Binder design against an EthD domain-containing protein

The target is an EthD domain-containing protein: MASQTGYRTFNFSFIVSADKEKDWDEAFESHGEWMRETHSLIAKPDPTYGMLGTLVDYYISKAPEMKNPLDPSEGNTGNLIYTLNEVYTRPEGTEAHMEAAPSWKSFEKFLELVGESQATMVMHGEVIQSM

The starting minibinder: SYAGVNRLLADGASTEENGLRLAAFLAQQVDVFAAAFPGDDSDRVREYIATLERLTRITLDVVERRRQ

Every structure and binding outcome described here comes from prediction, and none has been measured.

1. Problem: Should the binder change Y48→F be considered a downgrade from the reference, meaning the best design so far, here the starting one? Solution: Yes, a predicted downgrade. In the binder's second helix, Y48 rests against target E95, M98 and H124 and hydrogen-bonds to H124. Phenylalanine keeps the ring but lacks the hydroxyl, and the candidate has no reliable bound pose, which suggests that the hydrogen bond matters.

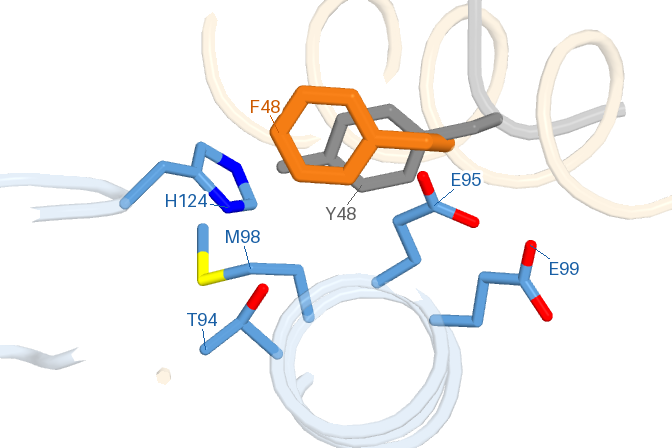
Y48→F overlaid on the reference pose, with the old side chain gray, the new one orange, and target E95, M98 and H124 among the residues in blue. The close-ups each come from a single predicted structure, whose polar contacts are dashed; the discussion ignores those that don't recur across predictions.

2. Problem: How does Y48→N change affinity for the target? Solution: It probably lowers it. Asparagine can form hydrogen bonds, but it is likely too short to reach target H124 or cover M98 as tyrosine does. The binder's placement becomes uncertain, so polarity alone seems insufficient here.

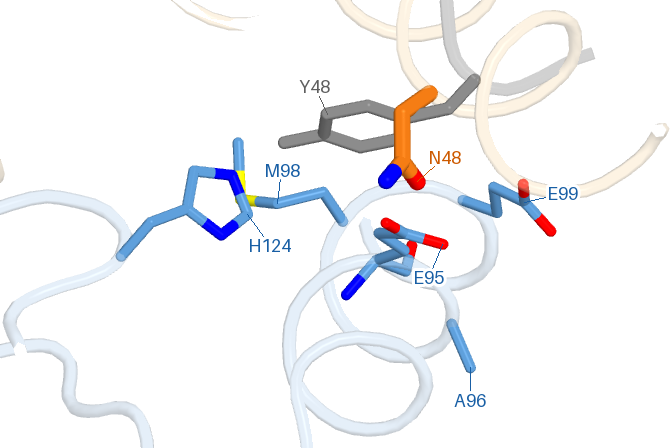
Y48→N overlaid on the reference pose, near target E95, M98 and H124.

3. Problem: Does F33→K enhance binding to the target? Solution: No, it reduces predicted binding. F33, in the binder's first helix, lies against target E95. Lysine could in principle pair with that glutamate, yet no convincing complex emerges. The ring may be useful for covering the carbon portion of the glutamate side chain.

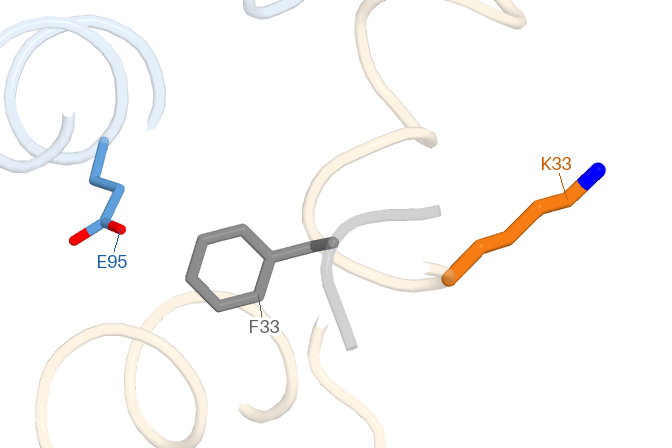
F33→K overlaid on the reference pose, beside target E95.

4. Problem: Is Y2→E a step down from the reference? Solution: Yes, it is predicted to be. Y2, in a loop at the start of the binder, only grazes target R8 and E126, and such light contact does not explain why the candidate lacks a dependable pose. Extra negative charge near an acidic surface is one possible cause.

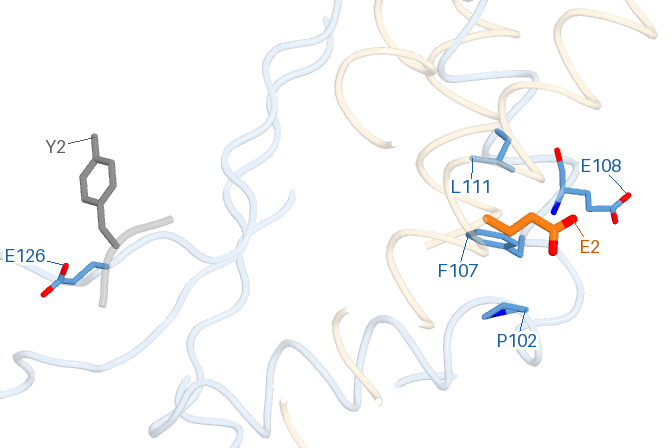
Y2→E overlaid on the reference pose, with target P102, F107, E108, L111 and E126.

5. Problem: What does F33→L do to affinity? Solution: It probably lowers it. Leucine keeps this first-helix position hydrophobic, but the binder can no longer be placed with confidence. Since lysine also fares worse, the contact with target E95 may depend on the size or flat face of phenylalanine.

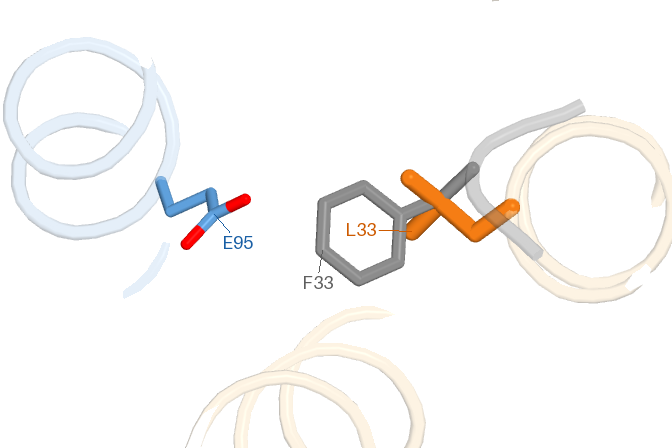
F33→L beside target E95.

6. Problem: Does I58→V strengthen binding? Solution: No, binding is expected to weaken. I58 reaches from the binder's second helix to target P102, F107 and E108. Valine is just one carbon smaller, yet it leaves the binding mode unresolved. That carbon may be needed to fill the space beside the proline and phenylalanine rings.

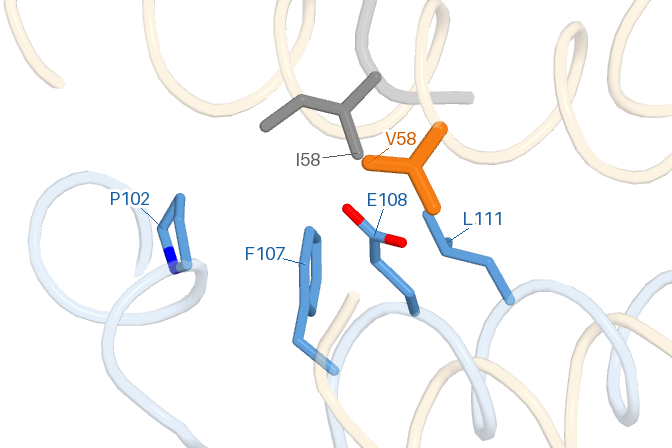
I58→V overlaid on the reference pose, near target P102, F107, E108 and L111.

7. Problem: Should Y48→K + V62→E count as a downgrade? Solution: Yes, a computed downgrade. The second helix gives up the tyrosine that bonds to target H124, and a negative charge replaces the valine lying against target E108, L111 and E112. No trustworthy pose results. Lost ring contact and charge repulsion are both plausible, but their effects cannot be separated.

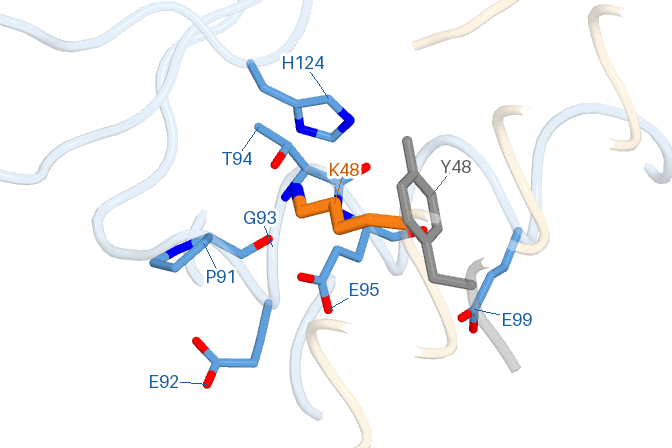
Y48→K overlaid on the reference pose, near target E95, E99 and H124.

8. Problem: How does F37→V affect affinity? Solution: It probably lowers it. F37 sits in the loop between the binder's helices and leans on target P91. Aromatic rings often stack well against proline, and the short, branched valine may not reach it, though this candidate's pose is too uncertain to tell.

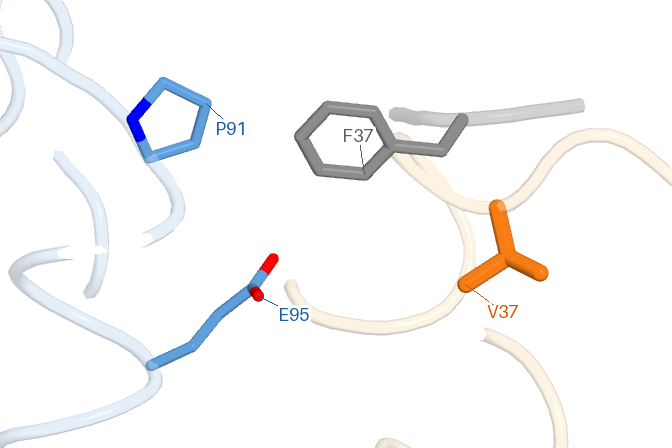
F37→V overlaid on the reference pose, near target P91 and E95.

9. Problem: Does L22→E improve binding? Solution: No, modelled binding is weaker. L22, in the first helix, meets the nonpolar side chains of target V114 and M121. With glutamate there, no clear docking arrangement appears, plausibly because burying a charge without a partner is costly.

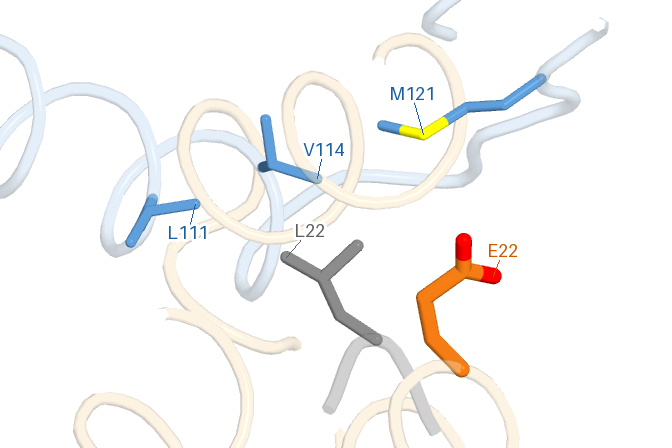
L22→E overlaid on the reference pose, near target L111, V114 and M121.

10. Problem: Would V62→A be a downgrade from the reference? Solution: Yes, according to the prediction. Binder V62 touches target E108, L111 and E112, whereas the alanine candidate has no reliable placement. Alanine suits a helix and adds no charge, so the likelier difficulty is that it covers too little of this patch.

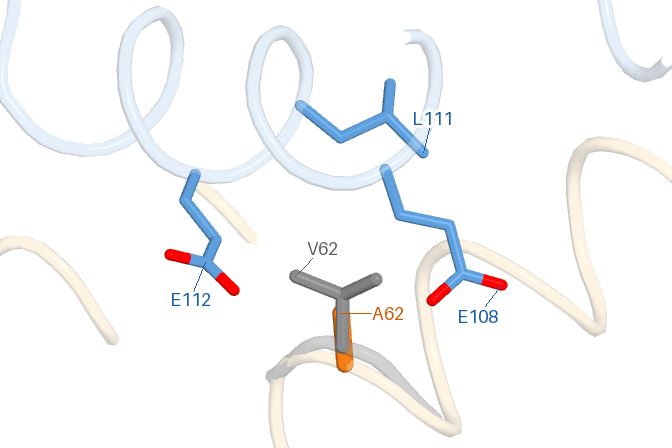
V62→A overlaid on the reference pose, near target E108, L111 and E112.

11. Problem: How does affinity respond to G4→Y? Solution: It probably falls. G4, in the binder's strand, makes only glancing contact with target M123. Tyrosine offers far more surface, but the complex becomes uncertain. A large ring may crowd the place where the binder and target strands come together.

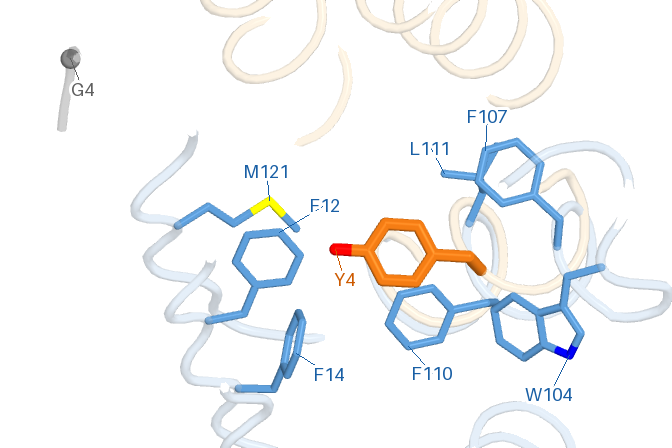
G4→Y overlaid on the reference pose, with target residues including F12, F107, L111 and M121.

12. Problem: Does R44→K enhance binding? Solution: No, it reduces predicted binding. R44, in the second helix, lies against target E92 and E95 and forms salt bridges with them. Lysine keeps the charge but gives no dependable pose. Arginine's broad, forked tip may be what allows it to span these glutamates.

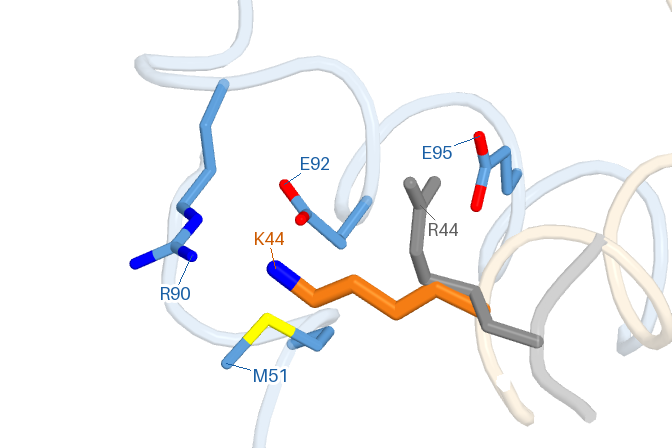
R44→K overlaid on the reference pose, near target R90, E92 and E95.

13. Problem: Is F37→L + R65→N a downgrade? Solution: Yes, a predicted one. The binder loses both the loop ring that rests on target P91 and the second-helix charge that pairs with target E108. The candidate cannot be positioned convincingly, and either change, or both, could be responsible.

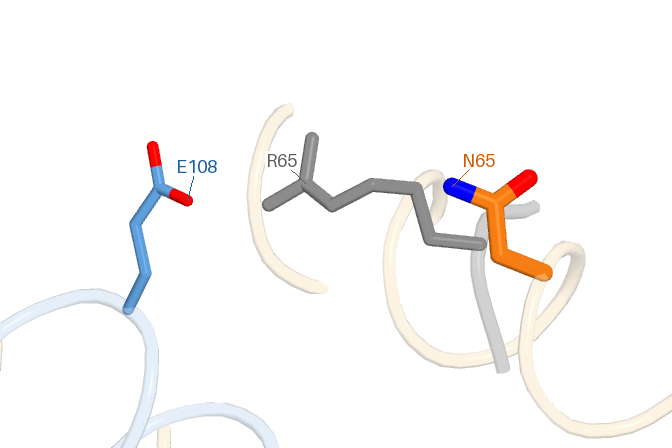
R65→N overlaid on the reference pose, beside target E108.

14. Problem: How does E47→R change affinity for the target? Solution: It probably raises it greatly, and this candidate replaces the starting design as the reference. E47, in the second helix, only brushes target E99, which has the same charge. R47 forms a salt bridge with it, likely turning repulsion into attraction. Elsewhere, binder Y2 gains a hydrogen bond to target E95, while binder L8 and T51 settle against target A119 and M98, respectively. Binder F25 loses contact with target M121, and binder R44 no longer lies against target E95, though their salt bridge remains.

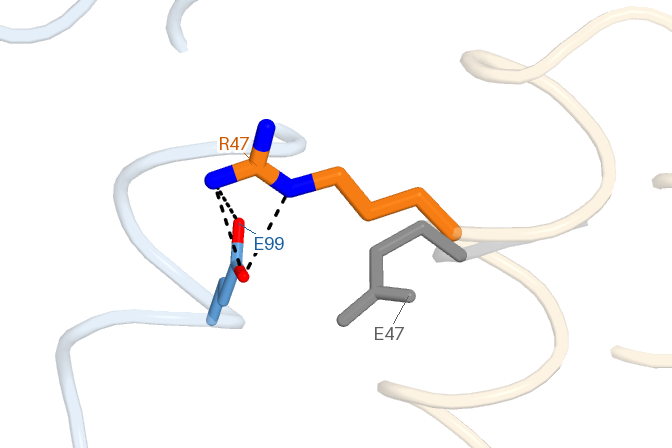
E47→R beside target E99.

15. Problem: With R47 now in the binder, does R44→K enhance binding? Solution: No, predicted binding is far weaker, so R44 stays. Arginine forms salt bridges with target E92 and E95, whereas lysine keeps only the contact and bridge with E92. New contacts from binder L22 and L26 to target M121 and M123, respectively, do not compensate. This supports the idea that arginine's reach and shape matter here, beyond its charge.

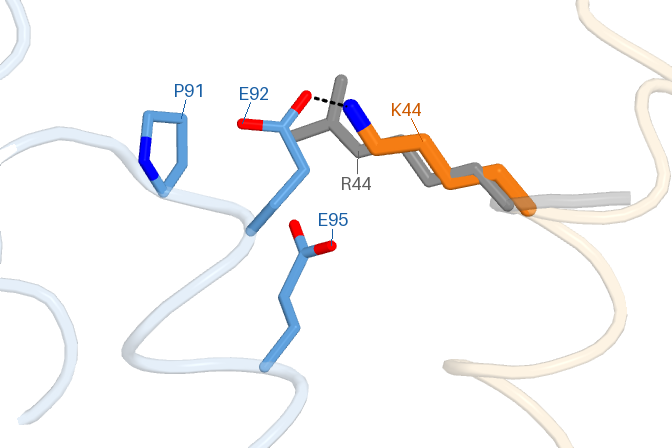
R44→K near target P91, E92 and E95.

16. Problem: Should L9→G + G19→L be considered a downgrade? Solution: No, it is a predicted upgrade, and both changes enter the reference. In a binder loop, L9 only skims target Q118, and G9 similarly skims S117 and Q118. In the first helix, G19 has no lasting target contact, whereas L19 rests on target L111 and G115. Binder N6 and L8 also gain contact with target M121, and binder R7 with target T120. In exchange, binder N18 loses a hydrogen bond to the backbone of target S117, and binder V62 and R66 stop pressing on target L111 and E112, respectively. The added nonpolar contact of L19 is an appealing explanation, but neither change is tested alone.

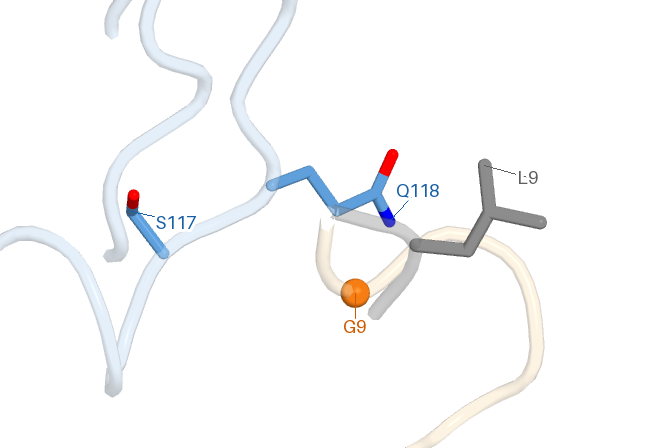
L9→G near target S117 and Q118.

17. Problem: What does L55→I do to affinity? Solution: It probably leaves it about the same, and the reference keeps L55. This second-helix leucine touches target M98, P102 and F107. Isoleucine retains M98 and F107 but loses P102, suggesting that a similarly sized hydrophobic side chain preserves what matters most here.

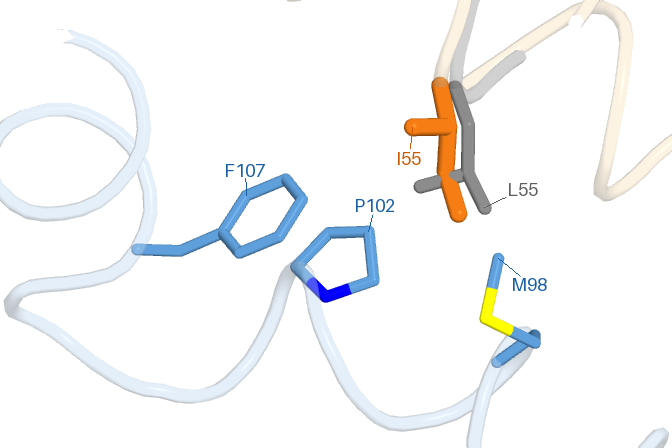
L55→I near target M98, P102 and F107.

18. Problem: Does N6→V enhance binding to the target? Solution: Yes, it enhances predicted binding, and the candidate becomes the reference. At this binder strand position, both residues form a backbone hydrogen bond with target M121 and lie against it, so the contacts alone do not explain the gain. Valine favors strand geometry and may be a better nonpolar neighbor for methionine.

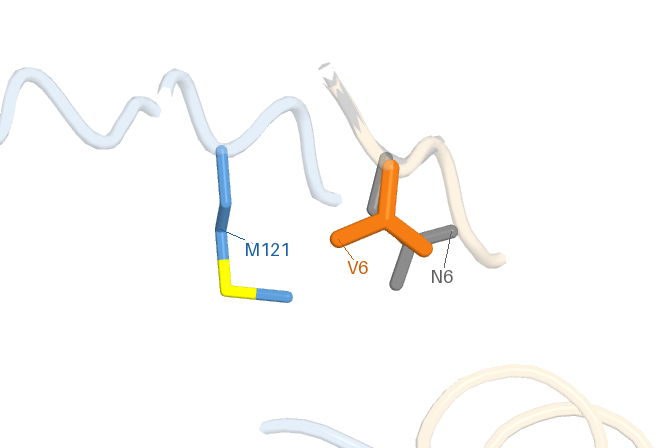
N6→V beside target M121.

The best design overall carries N6→V + L9→G + G19→L + E47→R, has a confidently predicted interface and ranks far above the start: SYAGVVRLGADGASTEENLLRLAAFLAQQVDVFAAAFPGDDSDRVRRYIATLERLTRITLDVVERRRQ

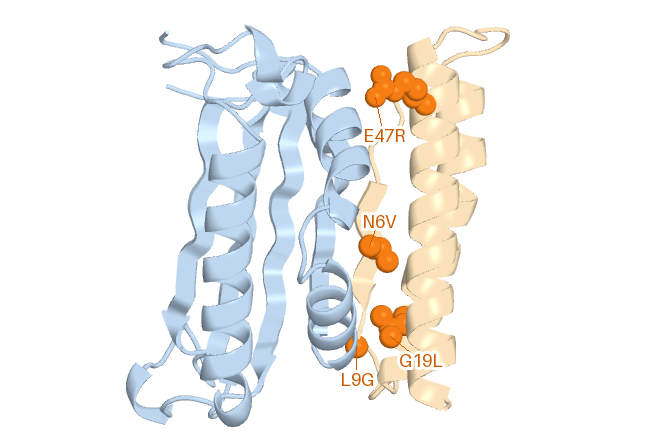
The whole final complex, with the target pale blue, the binder pale orange and the side chains that differ from the start as orange spheres.

The predictions favor a binder that pairs a strand with the target, through backbone hydrogen bonds from binder G4, V6 and L8 to target M123, M121 and A119, respectively. Valine is preferred to asparagine at position 6, and glycine to bulky tyrosine at 4.

They also favor nonpolar side chains of sufficient size on the binder's helices: leucine or isoleucine at 55 against target M98 and F107, isoleucine at 58 against P102 and F107, and valine at 62. Binder L19, facing target L111 and G115, is favored in combination with G9. In the starting design, tyrosine does best at binder positions 2 and 48, the latter offering target H124 both a ring and a hydroxyl, and phenylalanine does best at 33 and 37.

Opposite the target's glutamates, the predictions favor arginine, above all binder R44 for target E92 and E95 and binder R47 for target E99. Binder R65 and R66 add salt bridges to target E108 and E112, though neither is tested alone. The choices to avoid are lysine at 44, glutamate at 2, 22 or 47, loss of the aromatic rings, and smaller side chains at 58 or 62.